The target is a DUF2249 domain-containing protein from Pseudomonadota.

Target sequence: MSNAASVIDVRTIAPFERHARIFGQLDALAAGQSLQIVNDHDPVPLHMQLEGRAPGQFQWTYLRSGPDLWQIEITKKATAQAEDSCCSGGACCG

Starting minibinder sequence: SWEEALKRYPPEEVVGLMLGEVIEMMRKRGIRREKAARRVLNAFLRELARMLRRAGVSRRRSRRTMRVAREMAPEIVEMLSKAQ

Predicted starting complex, target first:
Amino acid sequence: MSNAASVIDVRTIAPFERHARIFGQLDALAAGQSLQIVNDHDPVPLHMQLEGRAPGQFQWTYLRSGPDLWQIEITKKATAQAEDSCCSGGACCG
Amino acid sequence: SWEEALKRYPPEEVVGLMLGEVIEMMRKRGIRREKAARRVLNAFLRELARMLRRAGVSRRRSRRTMRVAREMAPEIVEMLSKAQ
């Protein structure tokens, strides 16, 4: 088994380089593989960026939720996009 | 949206991610020269100011956000020039 999830500690990376490192690794993931992000705060803007660029393609899971250490696992979904919404961006969910 | 993020989250984080996308675009288009990179980054700074105004971001936060972006720009130019 590949138990080596890649880990990126963004605390040591300049803010403008974080995008290239993170998305470069995400593009290299096979289905079912994961990338872990370590940060000193909840990286909500990164989550928003990921959802905007690749909706439904990745699973976002909090492994640790602060207050001093945040760890997120981003997993490439196997085979199918399993979206929770019944309409993309629509008002018809209900 | 970037406008909502610019209002709610630390400028260092939001601007960093926005500039990360700009850097990715420059690399994919083969923009390597310092002069060309500076032109792209100056255009980004103008659009960022426009976004901040459109989103209604406070004057104080807008000044901080613009300062953050301006301070990152020379680091990005240096980084791209090392890739030659």

All structures and outcomes described here are computational predictions, and none has been checked by experiment.

The first mutant, E13→Q, was a much poorer predicted binder than the starting design. In binder helix 2, E13 had hydrogen-bonded to target H41 and packed against H41 and P45. With glutamine, the model no longer settled on a reliable complex. The two side chains are nearly the same shape, which suggests that the negative charge mattered. The starting design stayed the running best.

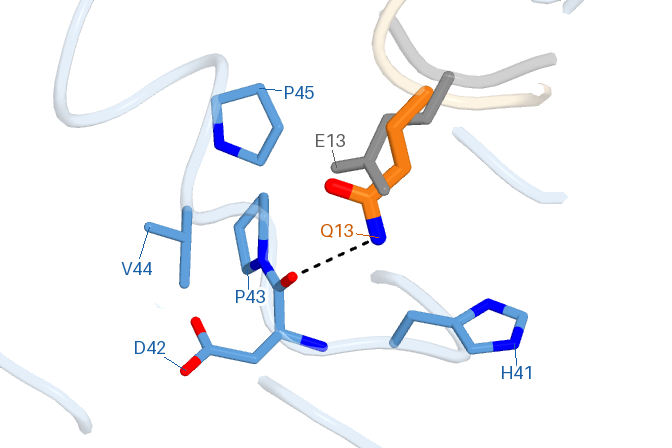
E13→Q near target H41, D42, P43, V44 and P45, with the old side chain in gray, the new one in orange and target residues in blue. These views use one predicted model apiece and draw its polar contacts as dashes; the description keeps to bonds found in a majority of the models.

With A5→L, predicted binding was essentially unchanged. The helix 1 alanine had only grazed target M48, whereas leucine packed against both M48 and P45. Elsewhere, binder E21 lost its packing on target H19, and binder M79 its packing on target F16, which may have cancelled any benefit. Alanine was kept.

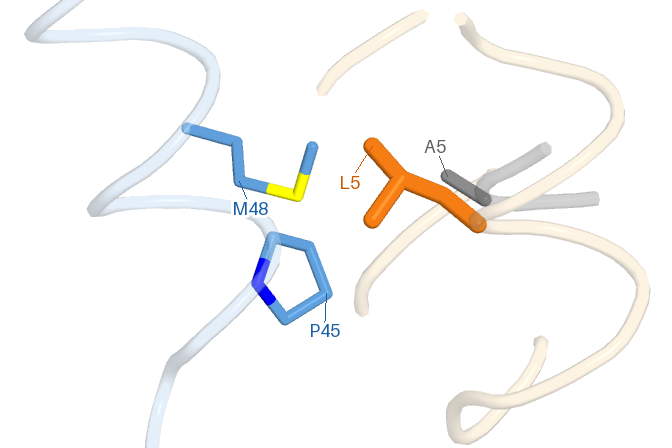
A5→L with target P45 and M48.

P10→R outperformed the starting design in silico. The proline, in the loop before binder helix 2, had made no lasting contact with the target. Arginine formed a salt bridge with target D40, and both hydrogen-bonded to and packed against target H41. Its long, charged side chain seemed to suit this polar target loop. This mutant became the running best.

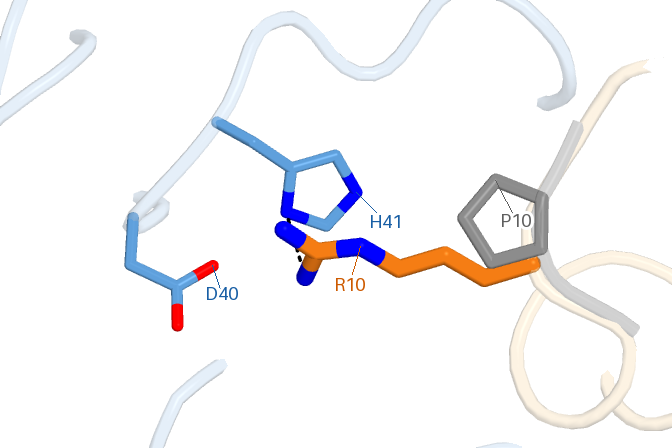
P10→R with target D40 and H41.

E75→K reduced predicted binding. Lysine packed on target F16 from binder helix 4, as glutamate had, but a hydrogen bond between binder E24 and target H19 was lost. Removing the acidic group may therefore have acted indirectly, by changing how the binder sat. E75 was retained.

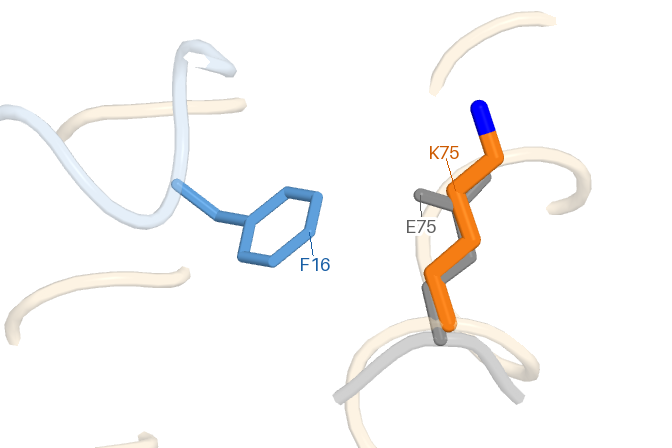
E75→K with target F16.

The E13→D mutant was a better predicted binder than the running best. Aspartate gave up the glutamate's packing on target H41 and P45, but kept the hydrogen bond to H41 and added a salt bridge with target R18. Together with the glutamine result, this suggested that the position needed a negative charge, and that the shorter side chain placed it better. D13 was carried forward alongside R10.

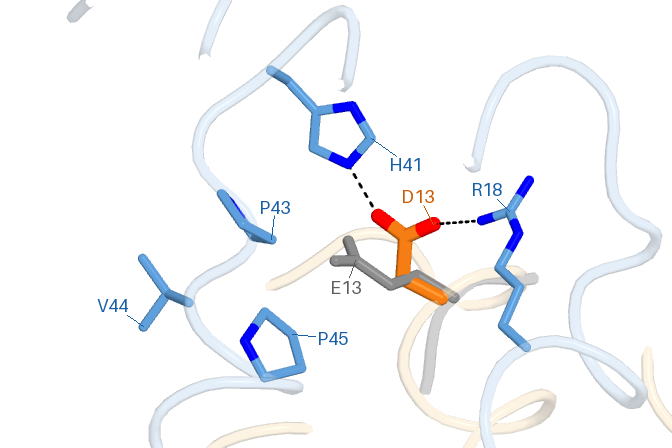
E13→D with target R18, H41, P43, V44 and P45.

W2→N improved predicted binding. The tryptophan in binder helix 1 had packed on target Q49, while asparagine made no persistent target contact. Binder L17 gained packing on target H19, and binder R10 lost its salt bridge with target D40. These contacts did not clearly explain the gain, though removing the bulky ring may have let helix 2 settle differently. N2 joined R10 and D13 in the running best.

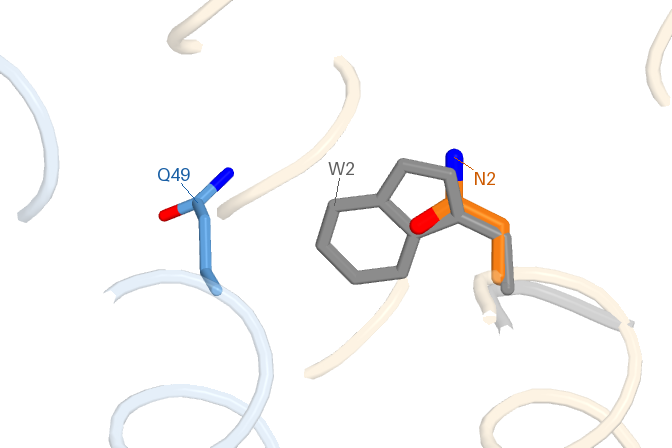
W2→N with target Q49.

E75→W underperformed the running best by a wide margin in silico. Tryptophan still packed on target F16, but offering one aromatic ring to another brought no evident benefit. As with lysine, the hydrogen bond from binder E24 to target H19 disappeared. The substitution was dropped.

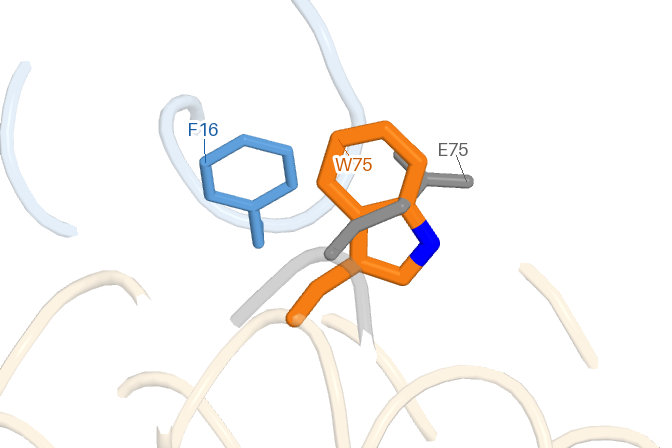
E75→W with target F16.

The E75→N mutant was expected to be a much weaker binder and was not kept. Again the packing on target F16 remained, and again binder E24 lost its bond to target H19. Basic, aromatic and small polar replacements had all fared worse than glutamate. This pointed to a role for its negative charge, although the direct contacts did not reveal one.

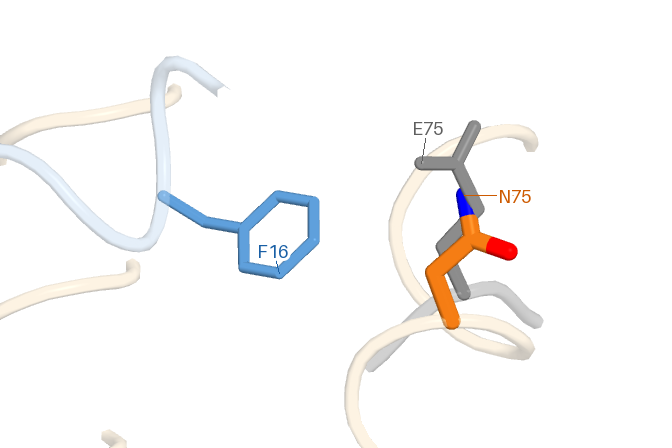
E75→N with target F16.

Predicted binding fell sharply with E12→Y. Near the start of binder helix 2, glutamate had only brushed target P15, and tyrosine packed against it. Binder E24 gained packing on target H19, while binder L17 lost it. The ring may have shifted the helix, or the lost charge may have mattered; the contacts did not settle which. E12 stayed.

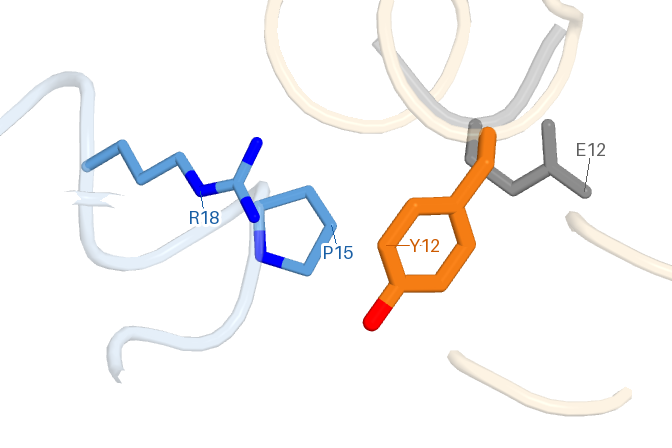
E12→Y with target P15 and R18.

V14→I gave a far poorer predicted binder. Valine, in binder helix 2, had packed on target P45, but isoleucine held no stable contact with the target despite being larger. Binder D13 gained packing on target H41, and binder E24 lost its hydrogen bond to target H19. The fit against the proline was probably too close to accept an extra methylene, and valine was kept.

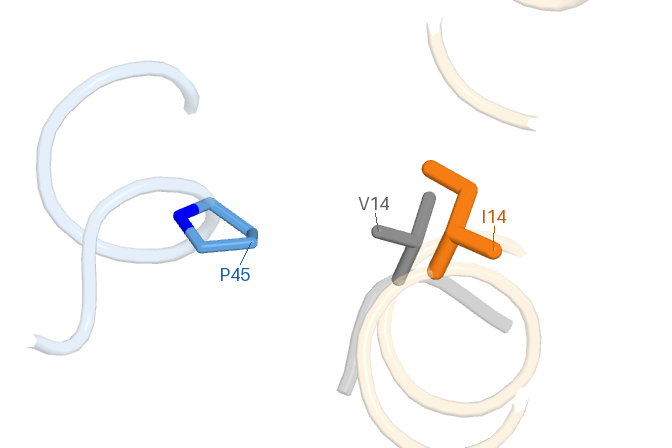
V14→I with target P45.

The Y9→D mutant underperformed heavily in silico. The tyrosine in the binder loop had covered target V44 and P45, whereas aspartate reached only P45. Binder A5 also lost the packing it had by then on target M48. Binder R10 regained its salt bridge with target D40, but this apparently could not make up for putting a small, charged residue against a hydrophobic patch. Y9 remained.

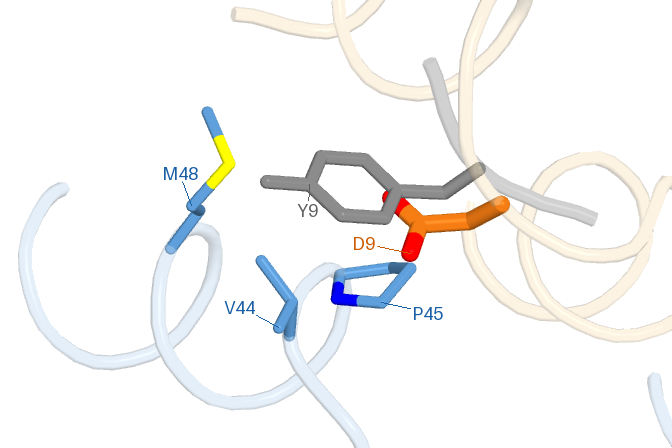
Y9→D with target V44, P45 and M48.

L17→Y was expected to be a weaker binder than the running best. From binder helix 2, leucine had packed on target H19, P45, L46 and Q49, with a backbone hydrogen bond to Q49. Tyrosine kept that bond and reached target R18 and I22, but lost P45, and binder E24 no longer bonded to target H19. The site appeared to suit a compact aliphatic side chain better than a long, polar-tipped ring, and leucine was retained.

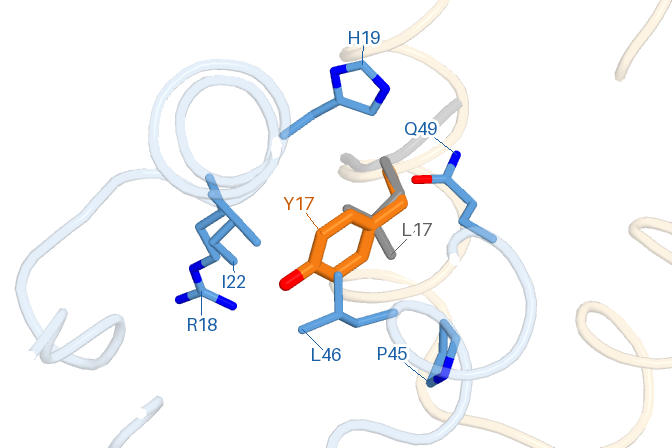
L17→Y with target R18, H19, I22, P45, L46 and Q49.

L19→F left predicted binding about the same. At this position in binder helix 2, leucine and phenylalanine each made only glancing contact with target F16, so the ring added no real packing. The running best did not change.

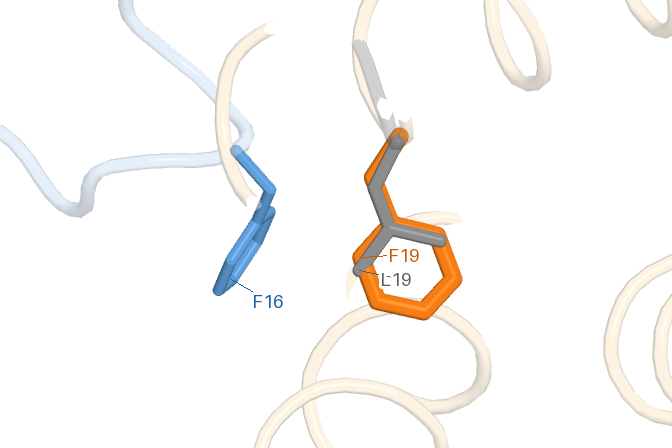
L19→F with target F16.

The E4→D mutant performed on a par with the running best in silico. Glutamate in binder helix 1 had scarcely reached target M48, and the shorter aspartate made no consistent contact. Side-chain length seemed to matter little at this edge of the interface, and E4 was left in place.

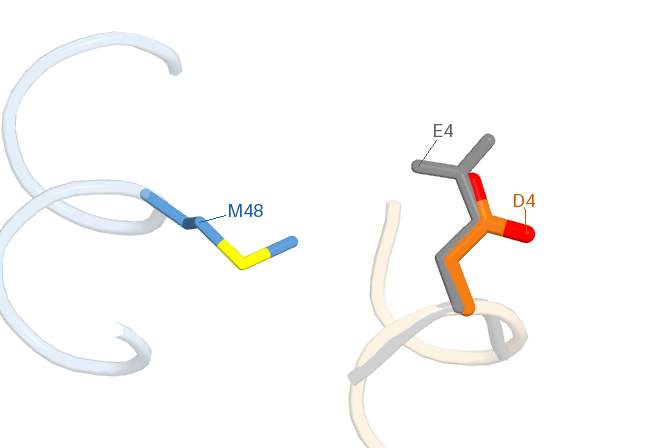
E4→D with target M48.

With G16→E, predicted binding was greatly reduced. The glycine in binder helix 2 had been in light contact with target P15 and F16, and with glutamate the model found no dependable binding arrangement. Glycine probably allowed a close approach that left no room for a long, charged side chain. The substitution was discarded.

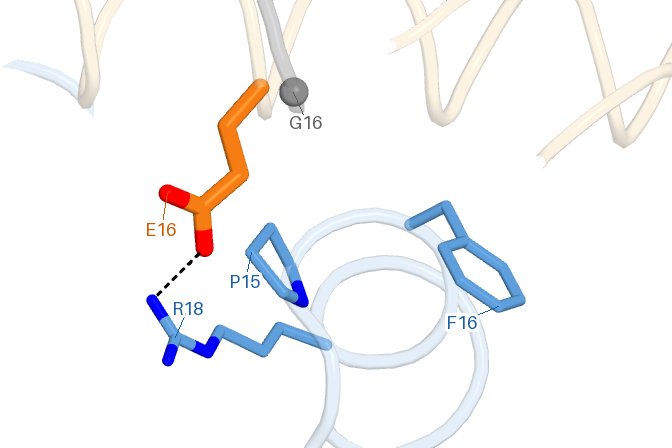
G16→E with target P15, F16 and R18.

M72→Q was a much poorer predicted binder. Like methionine, glutamine packed on target P15 and F16 from binder helix 4, but other contacts shifted. Binder D13 gained packing on target H41 and P45, and binder L19 on target F16. Meanwhile, binder A5 lost target M48, binder L17 lost its backbone hydrogen bond to target Q49, and binder E21 stopped packing on Q49. A polar amide likely suited the nonpolar patch less well and altered the binder's seating. Methionine was kept.

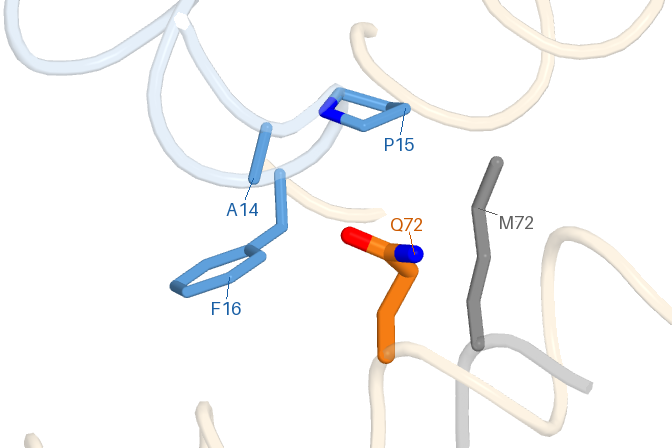
M72→Q with target A14, P15 and F16.

The best design overall was W2→N/P10→R/E13→D. It was a far better predicted binder than the starting design, and its interface was modelled with confidence.

Final sequence: SNEEALKRYRPEDVVGLMLGEVIEMMRKRGIRREKAARRVLNAFLRELARMLRRAGVSRRRSRRTMRVAREMAPEIVEMLSKAQ

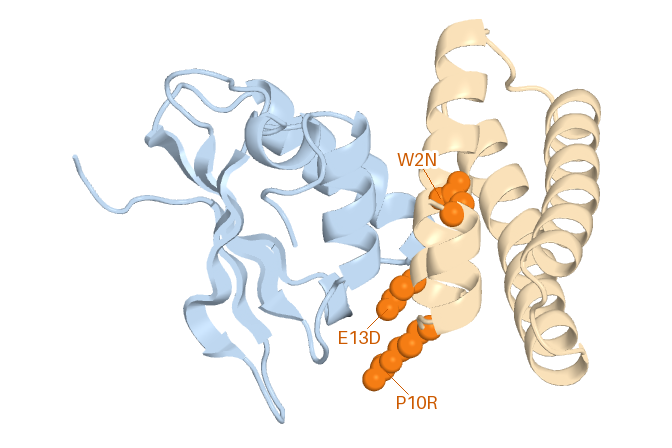
The whole final complex, with the target in pale blue, the binder in pale orange and the side chains that differ from the start as orange spheres.

For this target, the predictions favored close nonpolar packing on two patches. Around target V44, P45 and L46, the binder did best with an aromatic residue at 9, valine at 14 and leucine at 17. Around target P15 and F16, it did best with methionine at 72 and glycine at 16. Binder I23, I76 and M79 also packed on target F16, though they were never varied.

Among polar contacts, the predictions favored a short acidic residue at binder position 13, facing target R18 and H41, and arginine at 10 against H41. The salt bridge from R10 to target D40 appeared dispensable. Binder E21 hydrogen-bonded to target Q49, and binder E24 paired with target H19 and R53. Neither was substituted, but the bond between binder E24 and target H19 was missing from several poorer predicted binders. Glutamate was preferred at binder positions 12 and 75, and asparagine over tryptophan at 2, for reasons the contacts left unclear. Binder positions 4, 5 and 19 tolerated the substitutions tried, without gain.

The predictions argued against removing the negative charge at binder positions 12, 13 or 75, enlarging the side chains at 14, 16 or 17, and placing small charged or amide groups on the nonpolar patches at 9 and 72. Extra contact at the substituted position was not, by itself, a sign of better predicted binding.